# Reading a minibinder's interface with a metallo-beta-lactamase domain

The surface this binder covers consists mostly of loops, with exposed hydrophobic side chains set among serines, histidines and acidic residues. It belongs to a metallo-beta-lactamase domain-containing protein from Actinomycetes, which the 88-residue minibinder meets mainly through its second and third helices.

Target sequence: MTTELSFWGHACIRLDREGRRLVVDPGSFSSPDALTGAQAVLVTHEHADHVVPDQLRAALEAQPDLEVWAPAPVTEQLAGVTGADARVHTVVAGDRVAAGGFDVAVVGGSHAVIHPDVPGIANVGYLVDGTVLHPGDAFDVPDAAQGVDVLCLPVAAPWLKLAEAVEFARAVGPRVLVPIHDAHLSGAGNAMVDRLLSGLTPGEYRRLSMGAGFTLG

Starting binder: GIQEKIEIIIDFFKDFIDAFENGGSPKKVFSRFIGEHHVELFEALQEADEEGNYDLSNAVVLVNSVQYFLFKSKKMVENMKESIEKLR

Modelled complex:
């Protein structure tokens, strides 16, 4: 069995296996095309660059097989969609779920600190099939994540220090690093991040263009 | 086109400023805009990046930044007013 990973902008990653489609963090800086044919959506937290609640509400109405997993602040915004209440699932760190035929461990628990004056919020990461880690907006290393095949690595944000991203990647130790959370960077900013991260982190550093991807394994 | 996307963003800034200054809900204005216009926002970001259009890039990122500064920030409103002038 083969799983394809593809990048749909900013924090949005898609996994495809044998006609099953799982999408992580389809937000306002991501292509809306990512959700086409999806059976599962995982959302790490409530920020608009990771989720558009009205988009997910419309998708739940249009795609009767679609189910959504997310922390409570997100799932509360998805309540009351006709015929979809049983398809919207609140998760917390420590949970394990079957989402679209993928085995998903929920990790993390809190968004990285932007500033002490900005209120903290929940953030969960997702370890899919034990092979792909999407941390959301946090650098907490879960015990189960070490040695994963693909790390989706945030590379730019108000809360992000590049040195901490490097240490997170080193602690996880993936075979492949896929940069995410890059919509805030100019082309020159992305080039700088690519040079520094490829030189300082383990594994193969693999930046993906919109819609591009590769076979896991 | 690009001018239509610019006008949609300017209308958001005006609606946000109005809600902020007149006791409305800037948070609801933001949520409605994202729900209705996330595709135009995504496309505007792609186009601004391709053309090196800093004023449009700044405006798109400013829309998204509202969530970081709480919906009652006077500085956010000032930045929106400045962005409107730069986009015209």
């Amino acid at each position: 069995m083969t799983t394809e990973l593809s990048f749909w902008g900013h924090a949005c990653i898609r996994l495809d296996r044998e006609g099953r489609r799982l999408v992580v963090d389809p937000g306002s800086f991501s292509s809306p095309d990512a959700l086409t044919g999806a059976q599962a959506v995982l959302v790490t937290h409530e920020h608009a660059d990771h989720v558009v609640p009205d988009q997910l509400r419309a998708a739940l109405e249009a795609q009767p097989d679609l189910e959504v997993w997310a922390p409570a602040p997100v799932t509360e915004q998805l309540a009351g969609v006709t015929g979809a209440d049983a398809r919207v699932h609140t998760v917390v760190a420590g949970d394990r779920v079957a989402a679209g035929g993928f085995d998903v461990a929920v990790v993390g628990g809190s968004h990285a600190v932007i500033h002490p004056d900005v209120p903290g919020i929940a953030n969960v990461g997702y370890l899919v099939d034990g092979t792909v880690l999407h941390p959301g907006d946090a650098f907490d290393v879960p015990d189960a994540a070490q040695g994963v095949d693909v790390l989706c690595l945030p590379v730019a944000a108000p809360w992000l220090k590049l040195a901490e991203a490097v240490e997170f990647a080193r602690a996880v130790g993936p075979r492949v690093l896929v940069p995410i959370h890059d919509a805030h960077l100019s082309g020159a900013g992305n080039a700088m991040v690519d040079r520094l991260l490829s030189g300082l982190t383990p594994g193969e550093y693999r930046r993906l263009s919109m819609g591009a991807g590769f076979t896991l394994g | 086109g690009i001018q239509e996307k610019i006008e949609i963003i300017i209308d958001f800034f005006k609606d946000f400023i109005d809600a902020f200054e007149n006791g409305g809900s800037p948070k609801k204005v933001f949520s409605r805009f994202i729900g209705e216009h996330h595709v135009e926002l995504f496309e505007a970001l792609q186009e601004a990046d391709e053309e090196g259009n800093y004023d449009l890039s700044n405006a798109v990122v400013l829309v998204n930044s509202v969530q970081y500064f709480l919906f009652k920030s006077k500085k956010m409103v000032e930045n929106m007013k400045e962005s409107i002038e730069k986009l015209r």

Every structure and outcome here is a computed prediction, untested in the laboratory. Each step mutates the incumbent, the best design so far, and mutations carry forward only when the variant replaces it. Residues belong to the binder unless assigned to the target.

## Helix 2 and the interface rim

Step 1. What does D49K, in the binder's helix 2, do?

Result: Predicted affinity is much higher, and the variant becomes the incumbent. The aspartate has no stable partner, whereas lysine hydrogen-bonds to the backbone of target A183 and L185. Its length and positively charged tip probably suit backbone carbonyl oxygens, to which aspartate cannot donate a hydrogen bond.

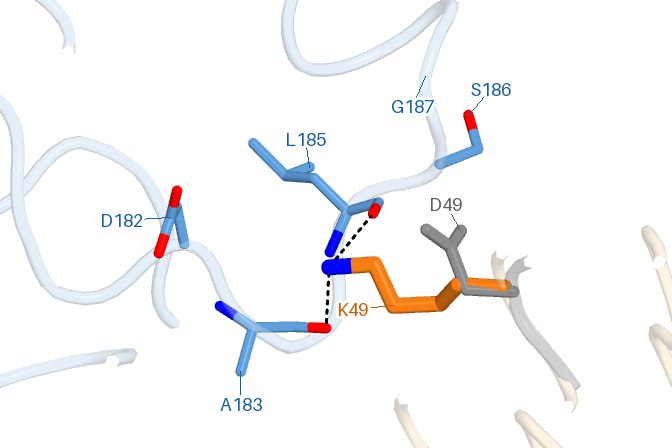
D49K beside target D182, A183 and L185, with the old side chain gray, the new one orange and target residues blue. The close-ups each come from a single predicted structure, whose polar contacts are dashed; the text goes by what most predictions agree on, which may be fewer bonds.

Step 2. How does F42K+L45K, along the same helix, fare?

Result: The modelled interaction gets far weaker. In the incumbent, F42 covers target F29, S30, S31, P32 and M210, while L45 meets target F29 and A183. The variant cannot be placed reliably, plausibly because burying charges against this patch is costly.

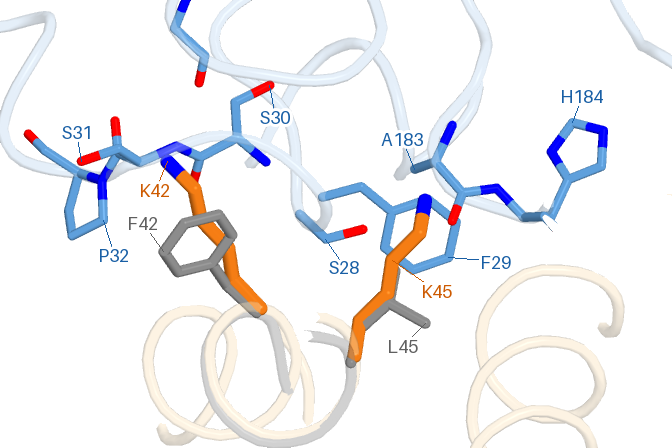
F42K+L45K laid onto the incumbent's pose, near target F29, P32 and A183.

Step 3. What follows from I34Q+H38F, earlier in helix 2?

Result: Predicted affinity is much lower. Q34 gains hydrogen bonds to the backbone of target A48 and V51, but both positions lose target V52, and F38 also loses target Q55. The new bonds apparently fail to repay the lost packing, though neither mutation can be blamed alone.

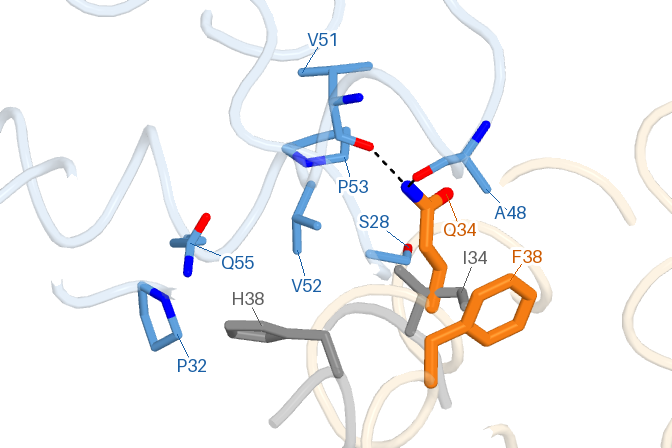
I34Q+H38F with target S28, A48, V51, V52 and Q55.

Step 4. What happens with Q46E+L70E, in helix 2 and the loop after helix 3?

Result: The pair weakens the modelled interaction. Position 46 gives up a glancing contact with target M210, while E70 still rests on target P119. Elsewhere, despite some gains, F42 loses target P32 and V61 loses target H184, suggesting that the binder sits differently.

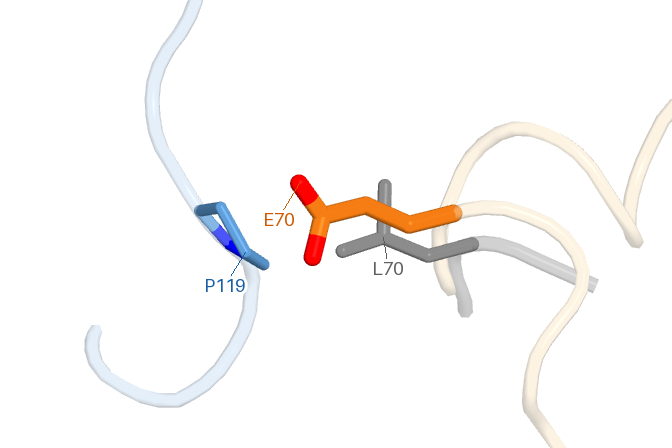
L70E next to target P119.

## Helix 3 and its neighbours on helix 2

Step 5. Does V61I, in helix 3, change anything?

Result: Predicted affinity is essentially unchanged, so the incumbent stays. Isoleucine keeps valine's contact with target H184 and, being one carbon larger, also reaches target F29. An added contact need not bring an advantage.

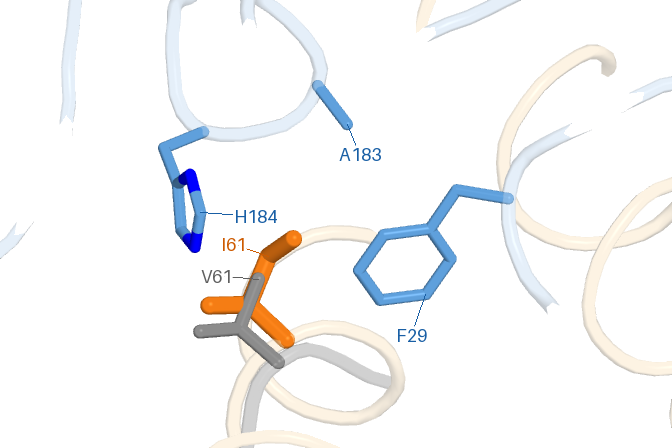
V61I among target F29, A183 and H184.

Step 6. What is the effect of Q67I, further along helix 3?

Result: The modelled interaction becomes much weaker. Both side chains lie against target H47 and A48, but only glutamine hydrogen-bonds to the latter's backbone. That bond may position the helix, since V61 and N64 also lose contacts.

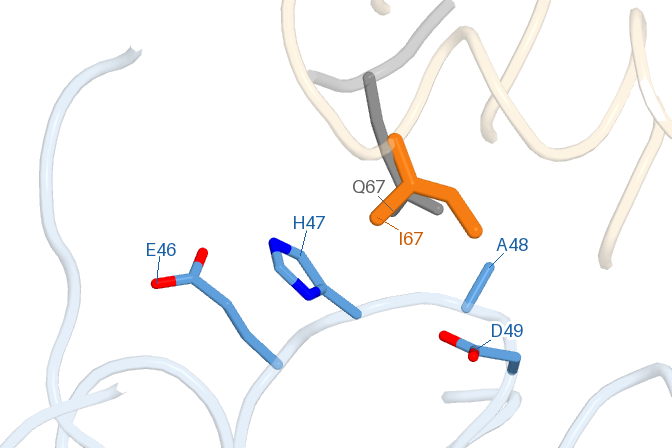
Q67I beside target H47, A48 and D49.

Step 7. How does S31D+V61I, spanning both helices, compare?

Result: Predicted affinity is higher, and both mutations enter the incumbent. I61 again adds target F29, while D31, like serine, only grazes target D54. Since V61I alone makes no clear difference, S31D seems to matter, by itself or in combination, but the contacts do not show why.

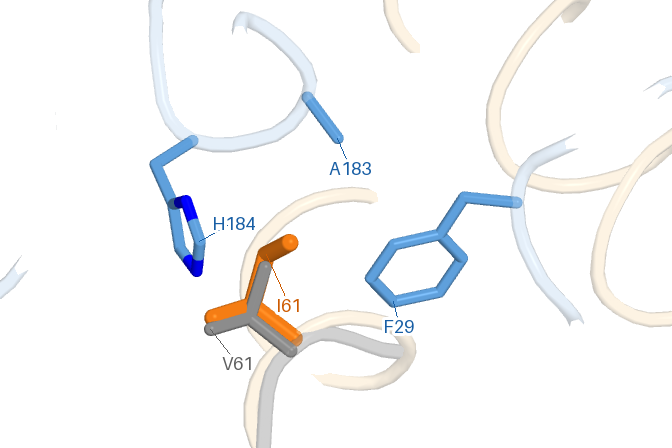
V61I, one mutation of the pair, with target F29, A183 and H184.

Step 8. What does V39W do in helix 2?

Result: It sharply lowers predicted affinity. Valine touches only target P32, and tryptophan spreads onto target S30 and S31 too. F42 loses those same serines and H38 loses target Q55, so the large ring probably crowds its neighbours.

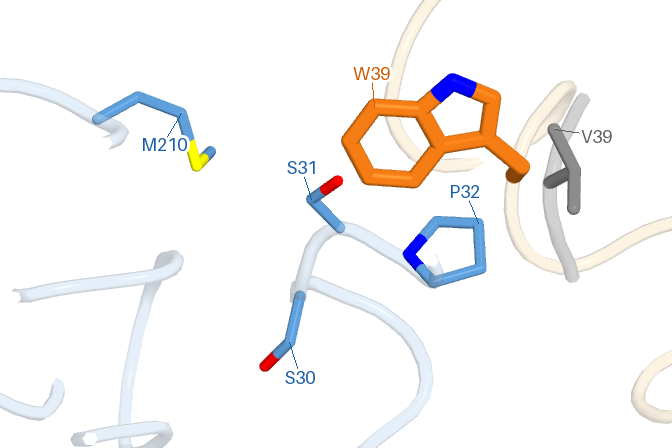
V39W near target S30, S31 and P32.

Step 9. How does the design respond to I61S in helix 3?

Result: The modelled interaction is far weaker. Isoleucine sits against target F29 and H184, whereas the serine variant has no dependable placement. With valine and isoleucine both tolerated, this site appears to need nonpolar bulk.

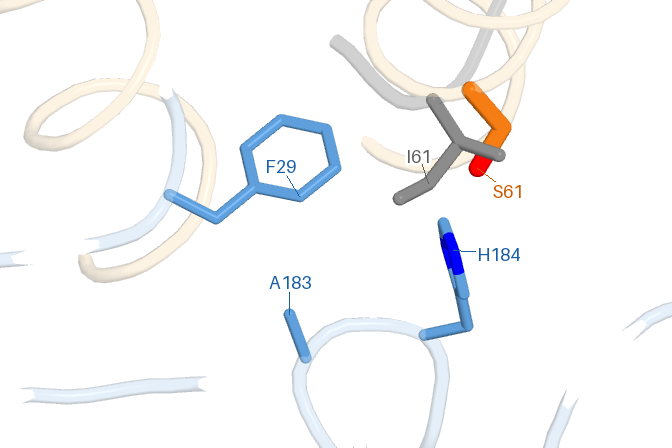
I61S with target F29, A183 and H184.

## Around target F29, P32 and V52

Step 10. What comes of F42L+Y68L, which replaces an aromatic residue on each helix?

Result: Predicted affinity falls. L42 retains target F29 and S30 but loses target S31, P32 and M210, and L68 keeps target H47 but loses target I114. Leucine seems too small to replace a ring at one or both sites.

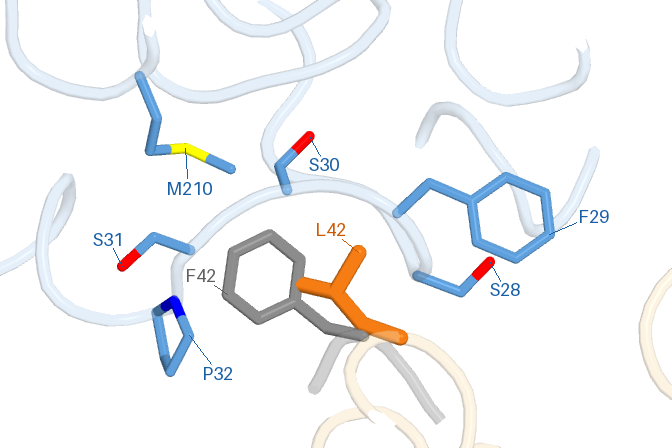
F42L alongside target F29, S30, S31, P32 and M210.

Step 11. Where does V39R+L41P, in the middle of helix 2, lead?

Result: To a much weaker modelled interaction. V39 originally rests on target P32 and L41 brushes target S28 and F29, but the variant's binding position is uncertain. Proline may disrupt the helix, and arginine may fit poorly in valine's small nonpolar site.

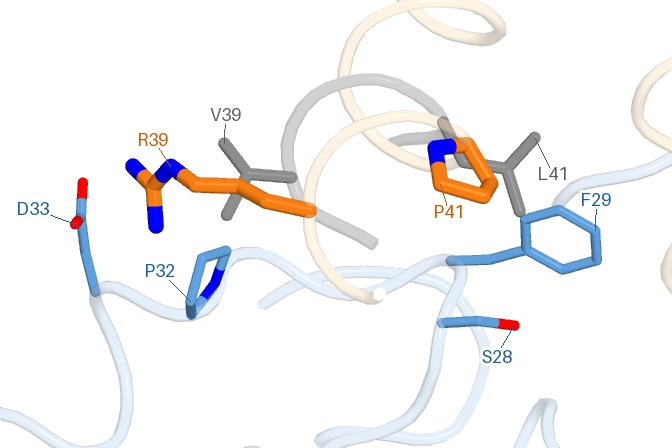
V39R+L41P near target S28, F29, P32 and D33.

Step 12. How does H38M+Q46N, also in helix 2, turn out?

Result: Predicted affinity drops steeply. Methionine keeps histidine's contacts with target V52 and Q55, and N46 loses only a light touch on target M210. F42 also leaves target P32 and N64 leaves target D49, but these changes do not readily explain so large a drop.

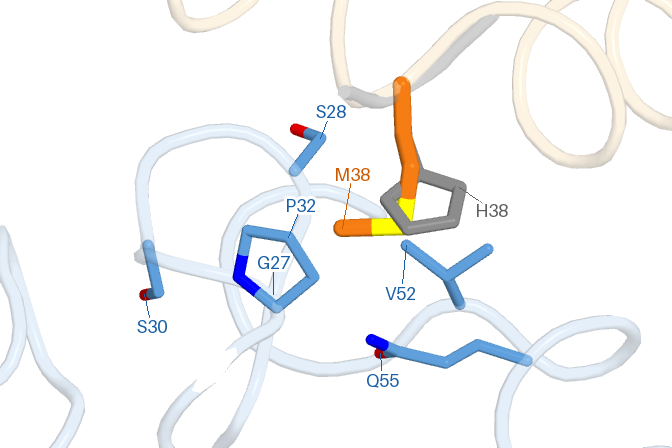
H38M with target S28, V52 and Q55.

Step 13. What do the helix 2 mutations G35S+F42A do together?

Result: The modelled interaction weakens. S35 forms a hydrogen bond to target D54, which glycine only skims, but A42 keeps just target F29 from the ring's broad footprint. The lost packing probably outweighs the new bond.

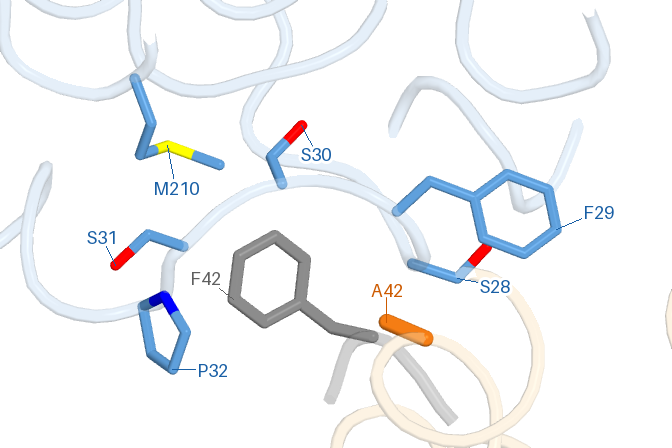
F42A facing target F29, S30, S31, P32 and M210.

## Around target D49, P119 and H184

Step 14. What is the outcome of N64M in helix 3?

Result: Predicted affinity is lower. Methionine keeps asparagine's contacts with target F29 and D49 and adds target S28 and A48. Lost packing is therefore no explanation, and a compact polar residue may simply fit better.

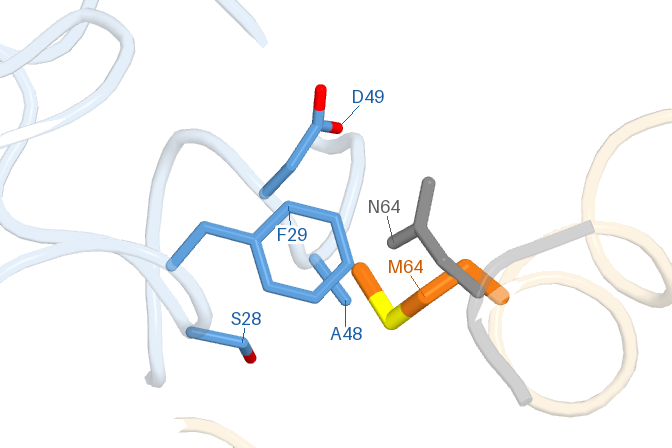
N64M among target S28, F29, A48 and D49.

Step 15. And N64R, at the same position?

Result: The modelled interaction gets much weaker. Arginine retains asparagine's partners and forms a salt bridge with target D49, while F42 loses target P32. As with methionine, length may be the problem, perhaps compounded by the cost of burying a charge.

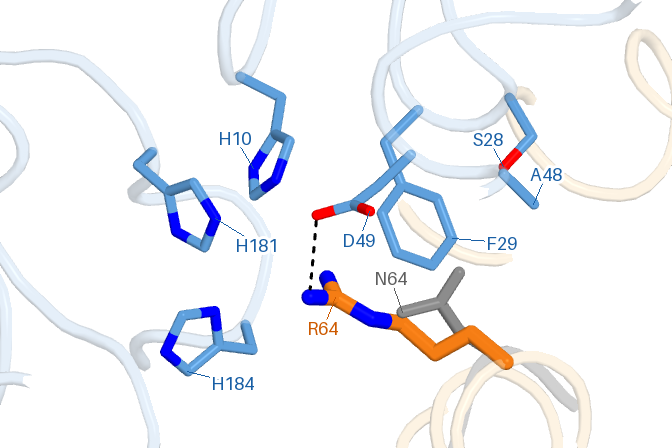
N64R with target F29, D49 and nearby histidines.

Step 16. How does S65D+L70Q, in helix 3 and the following loop, fare?

Result: The modelled interaction gets stronger, making this the incumbent. Position 65 has no persistent target contact before or after, and Q70 lies on target P119 as leucine does. N64 gains a hydrogen bond to the backbone of target D49, suggesting an indirect benefit that cannot be assigned to either mutation.

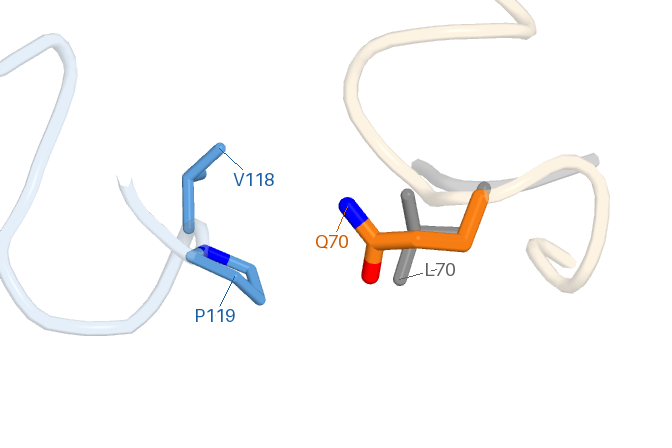
L70Q beside target V118 and P119.

Step 17. What happens when K49D+I61V restores a starting residue on each helix?

Result: Predicted affinity is lower, and the incumbent stands. Lysine's hydrogen bonds to the backbone of target D182, A183 and L185 vanish, and valine scarcely reaches target F29 and H184, where isoleucine packs. Steps 1 and 5 suggest that lysine is the greater loss.

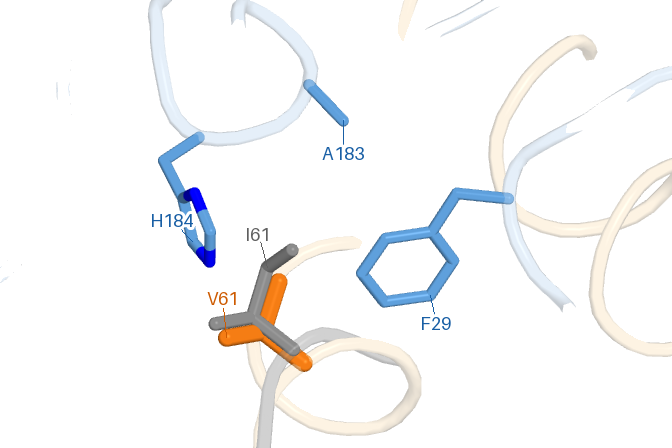
I61V near target F29, A183 and H184.

## The whole interface

The best design comes from step 16. It carries S31D+D49K+V61I+S65D+L70Q and has much higher predicted affinity than the start, with a confidently modelled interface.

Final binder: GIQEKIEIIIDFFKDFIDAFENGGSPKKVFDRFIGEHHVELFEALQEAKEEGNYDLSNAVILVNDVQYFQFKSKKMVENMKESIEKLR

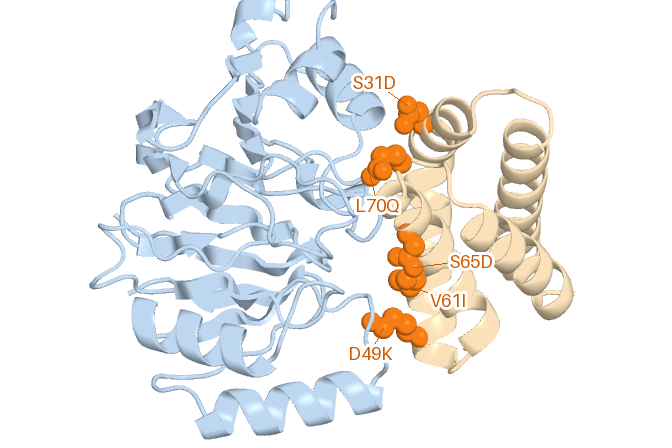
The final complex, with the target pale blue, the binder pale orange and side chains that differ from the start as orange spheres.

The predictions favor a hydrophobic centre over target F29 and P32: an aromatic ring at binder position 42, compact valine at 39, and aliphatic residues at 45 and 61. They also favor keeping I34 and H38 against target V52, and Y68 against target H47 and I114. Apart from positions 39 and 61, this evidence comes from paired mutations.

Around that centre, they favor side chains that hydrogen-bond to the target's backbone: lysine at 49, asparagine at 64 and glutamine at 67. D31, D65 and Q70 accompany gains for less evident reasons.

The changes to avoid, by these predictions, are charging or shrinking the hydrophobic centre, placing long side chains at 39 or 64, removing the amide at 67, and probably putting proline within helix 2. Extra contacts, even a salt bridge, do not ensure higher predicted affinity.